Target, a calcium-binding protein from Bradyrhizobium (possibly a single domain of it): MTNQIGQDVITANGGSDQFNFVGFGSQAIINGPAHVDIVDHSTGLTVTVNSGNQIDTISGFGHDPLGVIDLANGAGNYHSVADIMSALRSDGHGGTVLALGSGPDAGSIDFVDAAISQLHASNFAIV

Starting design, a 64-residue minibinder: SIPLREAVNRLPEKDREELAKERNKAREKGEPVRVFPVYDEKGNATHVILLYPSGEFVAFPVPQ

Computed backbone of the complex, before any changes:
Amino acid sequence: MTNQIGQDVITANGGSDQFNFVGFGSQAIINGPAHVDIVDHSTGLTVTVNSGNQIDTISGFGHDPLGVIDLANGAGNYHSVADIMSALRSDGHGGTVLALGSGPDAGSIDFVDAAISQLHASNFAIV
Amino acid sequence: SIPLREAVNRLPEKDREELAKERNKAREKGEPVRVFPVYDEKGNATHVILLYPSGEFVAFPVPQ
Repeated sequence: MTNQIGQDVITANGGSDQFNFVGFGSQAIINGPAHVDIVDHSTGLTVTVNSGNQIDTISGFGHDPLGVIDLANGAGNYHSVADIMSALRSDGHGGTVLALGSGPDAGSIDFVDAAISQLHASNFAIV
Repeated sequence: SIPLREAVNRLPEKDREELAKERNKAREKGEPVRVFPVYDEKGNATHVILLYPSGEFVAFPVPQ
């Protein structure tokens, strides 16, 4: 999908499928309790995560050094990017997981095939 | 010609970090920067350009 900067907006509403991003500066906004699989073939993808239940996977993000995960509206209850970086854990399959909270309803993001070393402070923001 | 993502990944780590920081500063201010590769006549990517709306830019040499 080609657009003006930041206009590739998706809204996932339960039972959602895979979304593929190409180009530069695309934006994915994840609202609500949806299972979203994102494929990042782009450069500078911004994924905005609101406080909510689920994001399942993002693939290709470890090779998008300009990509950014925006934790919005208290998502994950992180207070700094340093805290986010300290919370990254191996997913046991060569990828990395970031928890979005600690309760039984907390979601997470699995950065498929992105080692922790491929994720940097510049890839995260608290908004 | 290699795509933007590959050109950015070929940059030295210091330059990749600087590019990411500058783009993030612009993103926070709502400033629509452009990031693109430039190619020589043989199709080799020689630089990645970060271009501000003012016309100012920063160029990052791509290692050959």

The site is mostly loops, including the target's Phe24, Ser42 to Gly44 and His63 to Leu66, bordered by strand residues Asp40, Val68 and Asp70 and by Ser122 in a helix. The binder faces it with two helices and a strand. All structures and binding effects here are computed, and none has been measured. Every mutation is in the binder, and each design is built from and compared with the running best, initially the starting design.

## Design 1: R23H

What does R23H do in the binder's second helix? It is predicted to impair binding. Arg23 lies against the target's Phe24 and Gly44 and hydrogen-bonds to the backbone of Gly44 and Leu66. The histidine variant has no reliable placement, perhaps because a short, rigid ring fits this spot poorly.

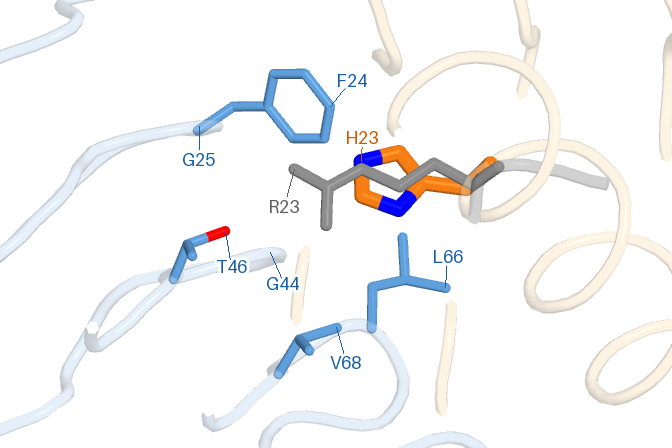
R23H beside target Phe24, Gly44 and Leu66, with the old side chain gray, the new one orange and the target's residues blue. In every panel, a dashed line is a polar contact in that particular model; the text follows the consensus of the predictions, so the two can differ.

## Design 2: R5K and N24S

How do R5K in the first helix and N24S in the second fare? Their predicted effect is negative. Arg5 forms a salt bridge with the target's Asp40 and hydrogen-bonds to its backbone at Asp40, Ser42, Gly60 and His63, while Asn24 bonds to the backbone of target Ser122. The new binding mode is uncertain. Lysine keeps the charge but has fewer hydrogen-bond donors, and serine has less reach, so either could be responsible.

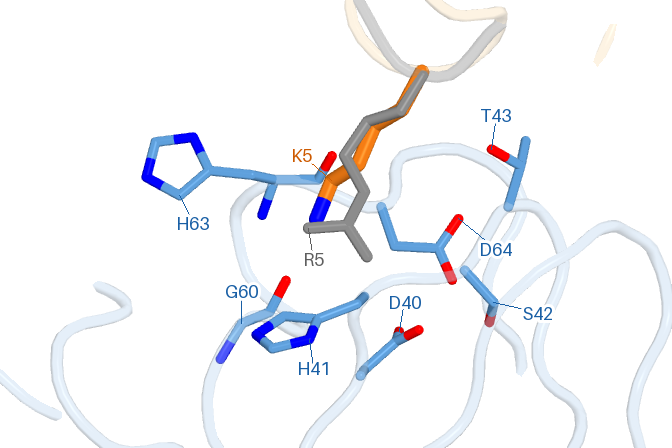
R5K, overlaid on the earlier pose, near target Asp40, Ser42, Gly60 and His63.

## Design 3: L4Y and R23V

What if L4Y, in the first helix, joins R23V? The result is a poorer predicted binder. Leu4 rests against the target's Phe24 and Thr43, where tyrosine may be too bulky. Valine is short and less suited to a helix than Arg23. With no dependable model of the complex, both explanations are tentative.

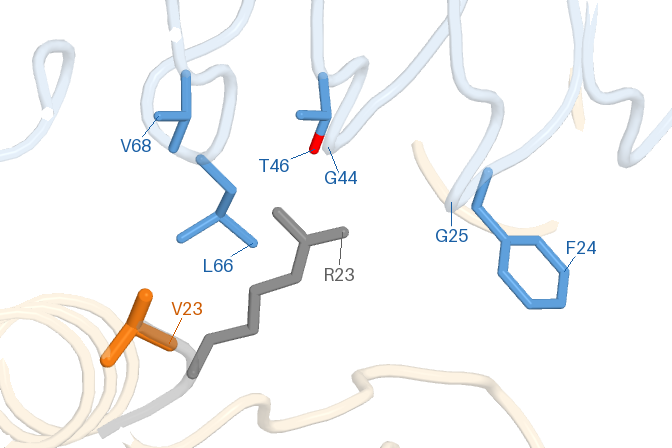
R23V near target Phe24, Gly44 and Leu66.

## Design 4: R5V and L19F

Can R5V pair with L19F in the second helix? The combination is predicted to diminish binding, and its position on the target is unresolved. Valine cannot make Arg5's side-chain hydrogen bonds or salt bridge. Phenylalanine may also crowd the place where Leu19 meets the target's Leu66.

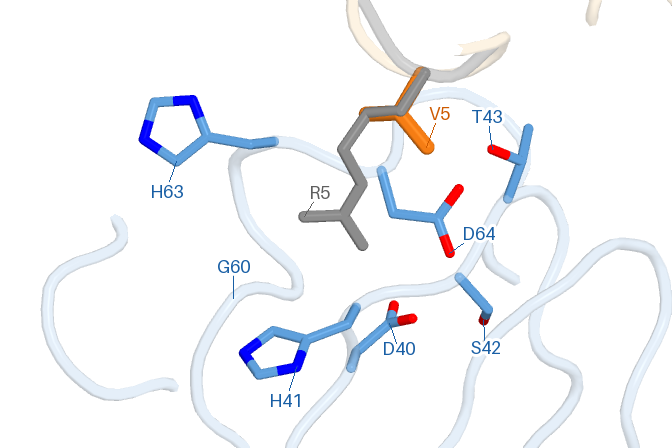
R5V, overlaid on the earlier pose, near target Asp40, Ser42 and His63.

## Design 5: L4A and V8A

What happens when L4A and V8A shrink two side chains in the first helix? The predicted effect is negative. Leu4 covers the target's Phe24 and Thr43, and Val8 meets its Pro65. No clear pose emerges for the alanines, which probably offer too little nonpolar surface between them.

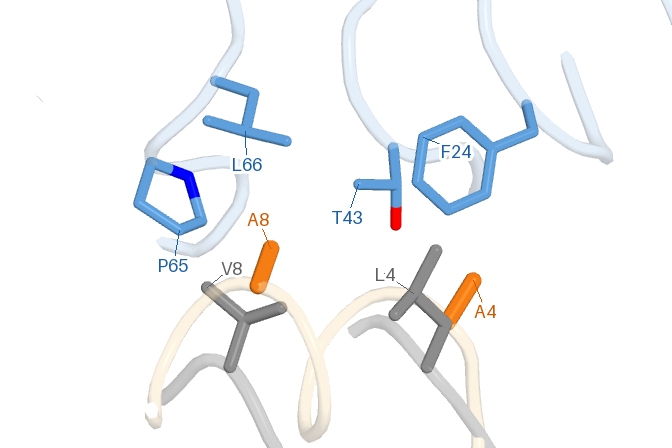
L4A and V8A with target Phe24, Thr43, Pro65 and Leu66.

## Design 6: L4Q

How does L4Q behave alone? It is predicted to impair binding, with no trustworthy docked arrangement. Glutamine is close to leucine in size but ends in a polar amide, which suggests that the spot beside the target's Phe24 and Thr43 prefers a hydrocarbon.

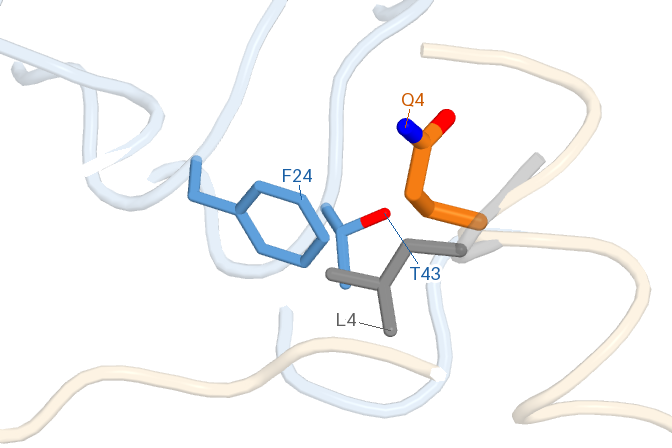
L4Q next to target Phe24 and Thr43.

## Design 7: R23F and V35I

What about R23F with V35I in the binder's first strand? This design is a poorer predicted binder. Arg23 and Val35 both touch the target's Phe24, so an aromatic ring and an extra methyl group might crowd it. The variant cannot be placed well enough to check.

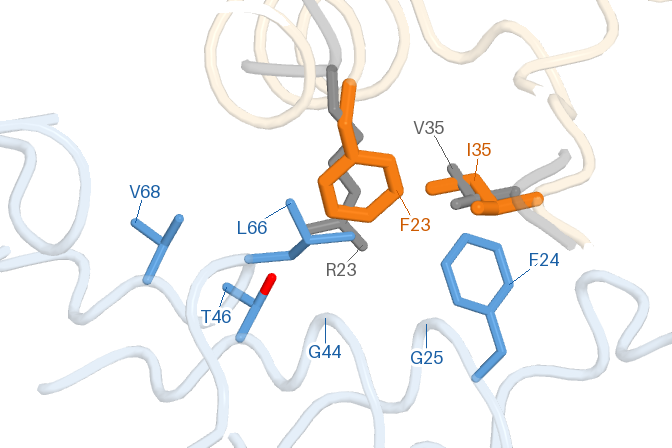
R23F and V35I around target Phe24, Gly44 and Leu66.

## Design 8: L19F and R27K

How does the second helix take L19F and R27K? They are predicted to diminish binding and leave the pose in doubt. Arg27 lies along the target's Val68 and forms a salt bridge with its Asp70. Lysine preserves the charge but loses arginine's broad, flat tip. Either that or the larger residue beside target Leu66 could explain the result.

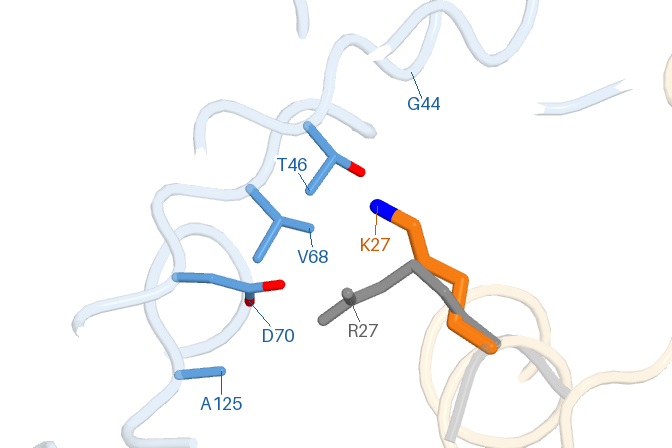
R27K, overlaid on the earlier pose, near target Thr46, Val68 and Asp70.

## Design 9: L4Q and R27E

What comes of combining L4Q with R27E? The predicted effect is negative, and the binder finds no definite position. Glutamate would bring a like charge toward the target's Asp70, Arg27's partner. However, L4Q is unfavorable alone, so the cost of the charge reversal is unknown.

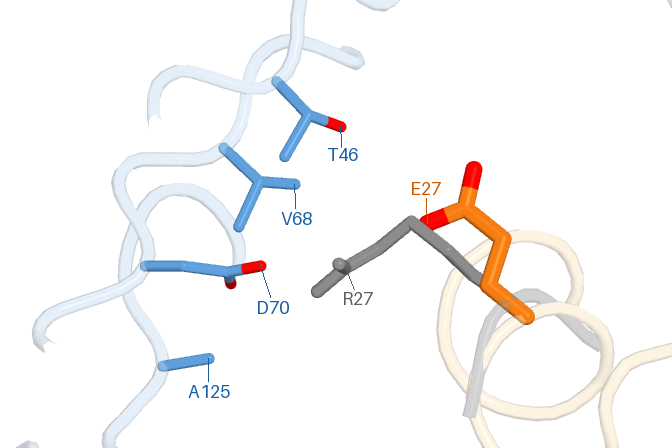
R27E, overlaid on the earlier pose, near target Val68 and Asp70.

## Design 10: R27Y

Can an aromatic residue, through R27Y, serve here? The mutation is predicted to impair binding. Tyrosine could in principle cover the target's Val68, but it lacks the charge and flexibility with which arginine reaches Asp70. That is an inference, since the modelled placement is unreliable.

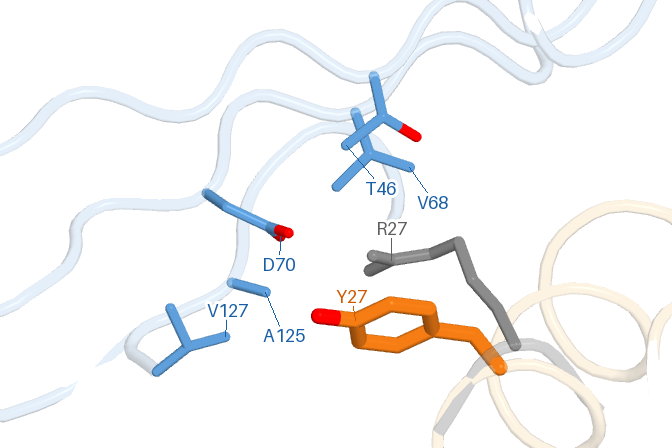
R27Y, overlaid on the earlier pose, near target Val68, Asp70 and Val127.

## Design 11: A20R and R23Q

What do A20R and R23Q do to the second helix? They give a poorer predicted binder with an unsettled pose. Ala20 only grazes the target's Pro65, Leu66 and Ser122, yet there may be no room for arginine. Glutamine at 23 may also be too short to reproduce Arg23's hydrogen bonds.

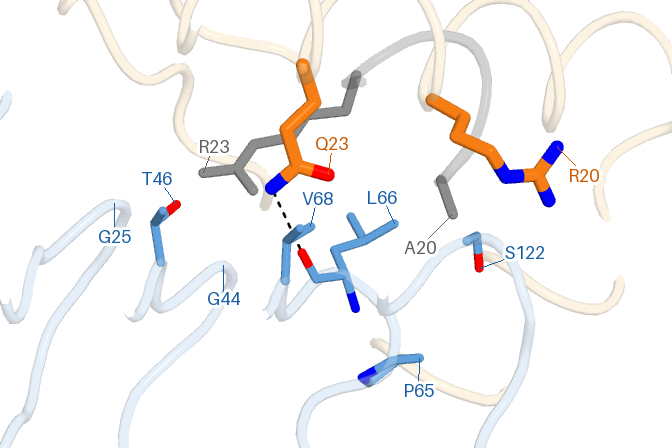
A20R and R23Q near target Gly44, Pro65, Leu66 and Ser122.

## Design 12: R23H and N24Q

What happens when N24Q accompanies R23H? The pair is predicted to diminish binding, with no convincing pose. Glutamine lengthens the amide side chain that bonds to the target's Ser122 backbone. R23H is already unfavorable, so this shows only that N24Q does not rescue it.

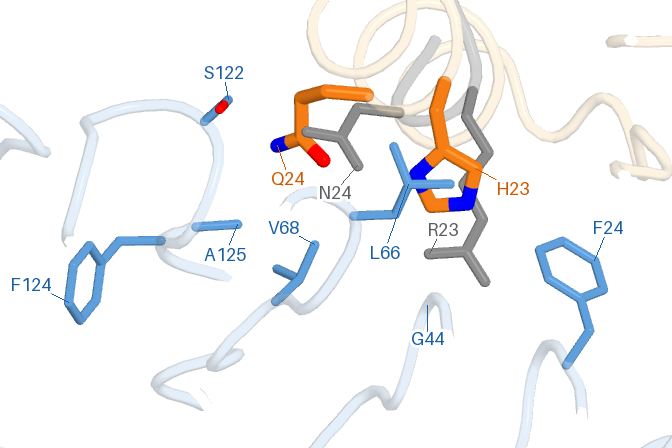
R23H and N24Q near target Phe24, Leu66 and Ser122.

## Design 13: E22L and R34E

How do E22L in the second helix and R34E in the first strand fare? They are predicted to improve binding, and this design becomes the running best. Position 22 has no lasting contact with the target before or after, and position 34 just brushes the target's Phe24 in both forms. The binder's Arg5 even loses its hydrogen bond to target His63. The contacts do not explain the gain, and neither mutation can be credited alone.

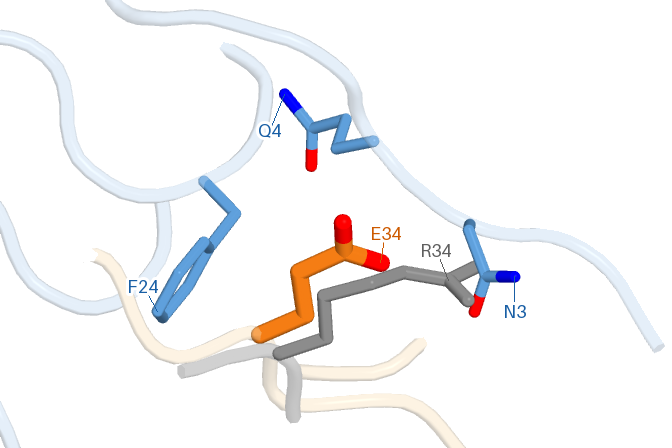
R34E near target Asn3, Gln4 and Phe24.

## Design 14: R5I and E34K

What follows from R5I and E34K? The predicted effect is strongly negative, with no credible pose. Isoleucine cannot replace Arg5's bonds to the target's Asp40, Ser42 and Gly60. Lysine also restores a positive charge at 34, near target Phe24, which may add to the loss.

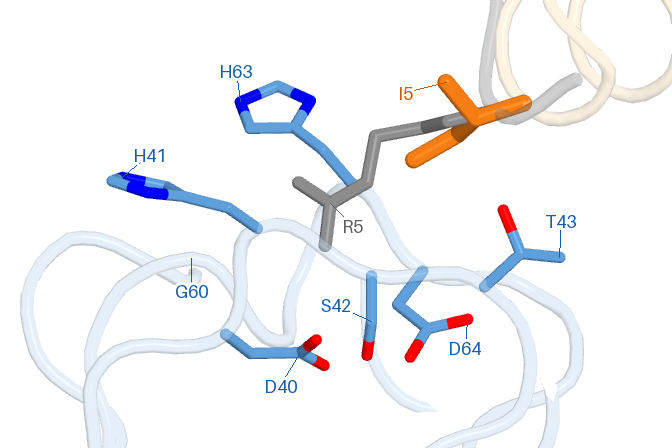
R5I near target Asp40, Ser42, Gly60 and His63.

## Design 15: R5P and N24S

How does R5P work alongside N24S? This is a much poorer predicted binder, and its placement is uncertain. Proline removes Arg5's charged side chain and its backbone NH, a likely partner in the hydrogen bond to the target's Thr43. Serine may also fall short of target Ser122.

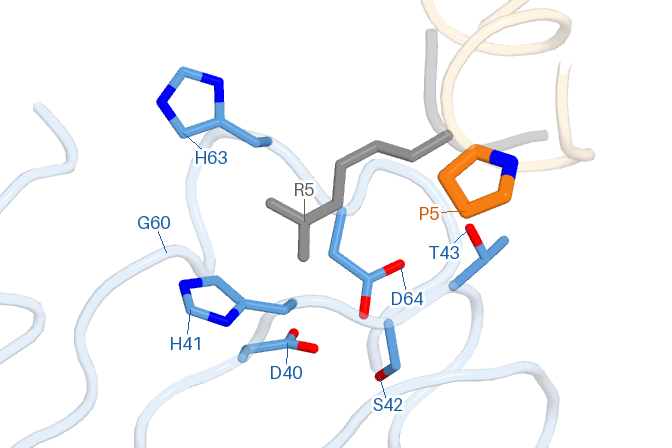
R5P near target Asp40, Ser42 and Thr43.

## Design 16: R16I

What does R16I do in the second helix? It is predicted to boost binding and joins E22L and R34E in the running best. Both arginine and isoleucine lie against the target's Pro65, although the binder's Val8 now loosens its contact with that residue. A proline ring offers nonpolar surface and no charge, so isoleucine plausibly suits it better.

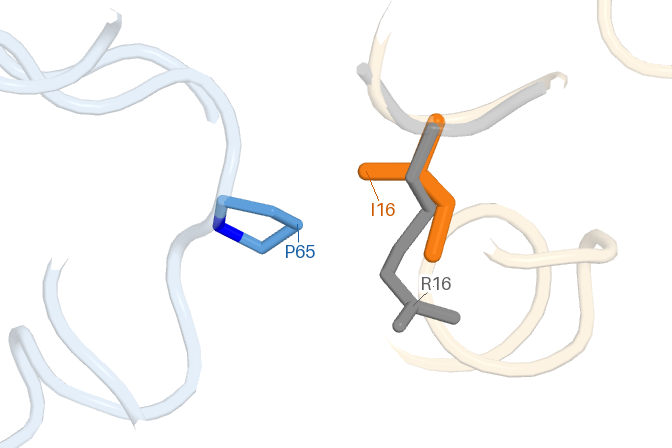
R16I beside target Pro65.

## Design 17: L4R and E34R

What is the effect of two new arginines, L4R and E34R? They are predicted to impair binding severely, and no firm pose is found. L4R puts a charge into the nonpolar contact with the target's Phe24 and Thr43. E34R undoes an earlier mutation, removing a glutamate that now touches target Gln4. Both may contribute.

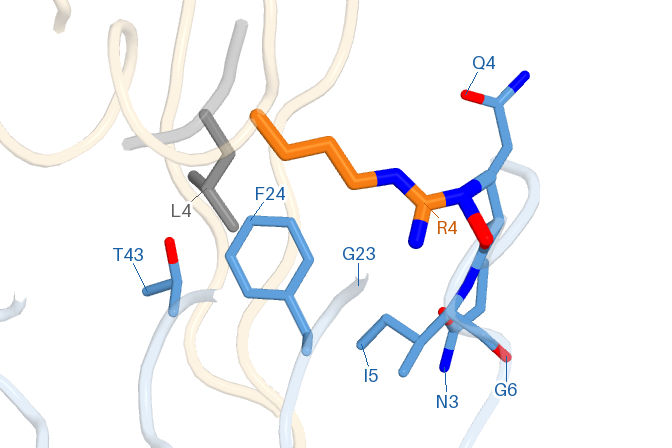
L4R near target Gln4, Phe24 and Thr43.

## Design 18: L4I and V8A

How do the conservative mutations L4I and V8A fare? They are predicted to diminish binding sharply, leaving the binder's position unclear. Val8 now only skims the target's Pro65, which hints that isoleucine's different branching fits badly against target Phe24 and Thr43. Still, alanine at 8 could weaken the binder's own core.

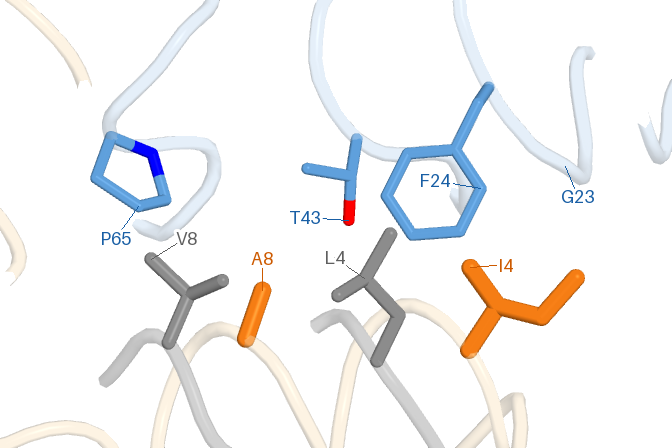
L4I and V8A with target Phe24, Thr43 and Pro65.

## Design 19: R23L and E28R

What do R23L and E28R do together in the second helix? They make a far better predicted binder, and both are kept. Leu23 gives up arginine's backbone hydrogen bonds and nestles against the target's Ile5, Phe24 and Leu66. Position 28, previously without a stable contact, now forms a salt bridge with target Asp70.

Their neighbors adjust too. The binder's Arg27 gives up its salt bridge with Asp70 and hydrogen-bonds to the target's Gly44 backbone, much as Arg23 did. Val8 meets target Leu66, and Arg5 regains its bond to target His63 while losing touch with Asp64. Leucine seems to fill a nonpolar patch while the arginines cover the polar partners, though the two mutations' shares cannot be separated.

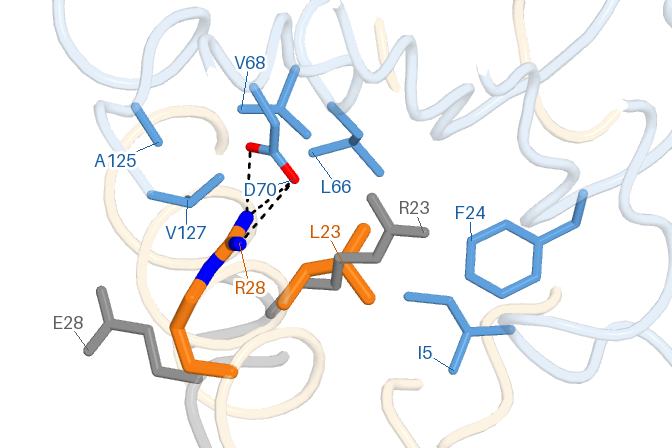
R23L and E28R with target Ile5, Phe24, Leu66 and Asp70.

## What the target wants

The overall best is design 19, which carries R16I, E22L, R23L, E28R and R34E: SIPLREAVNRLPEKDIEELAKLLNKARRKGEPVEVFPVYDEKGNATHVILLYPSGEFVAFPVPQ

It is predicted to bind far better than the starting design, with a confidently modelled interface.

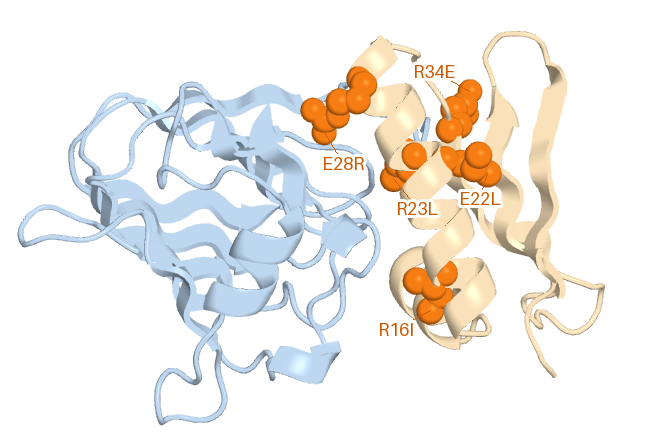
The final complex, with the target pale blue, the binder pale orange and the side chains that differ from the start as orange spheres.

The predictions favor aliphatic side chains over the target's nonpolar patches: binder Leu4 against Phe24 and Thr43, Ile16 against Pro65, Val8 and Leu19 against Leu66, and Leu23 among Ile5, Phe24 and Leu66.

Around these they favor three binder arginines. Arg5 engages the target's Asp40 and nearby backbone, Arg27 bonds to Thr46 and the backbone of Gly44 and Leu66, and Arg28 pairs with Asp70. The binder's Asn9 and Asn24 add hydrogen bonds to the backbone of target His63 and Ser122. Its Val33 and Val35 pair backbone to backbone with target Ile5 and Asn3, with Glu34 alongside.

The predictions disfavor glutamine at binder position 4, histidine at 23 and tyrosine at 27, each tried alone. Evidence from paired mutations is less direct, but argues against replacing Arg5 or Leu4 even with close relatives, shrinking Val8, adding aromatic bulk at 19 or 23, or returning a positive charge to 34.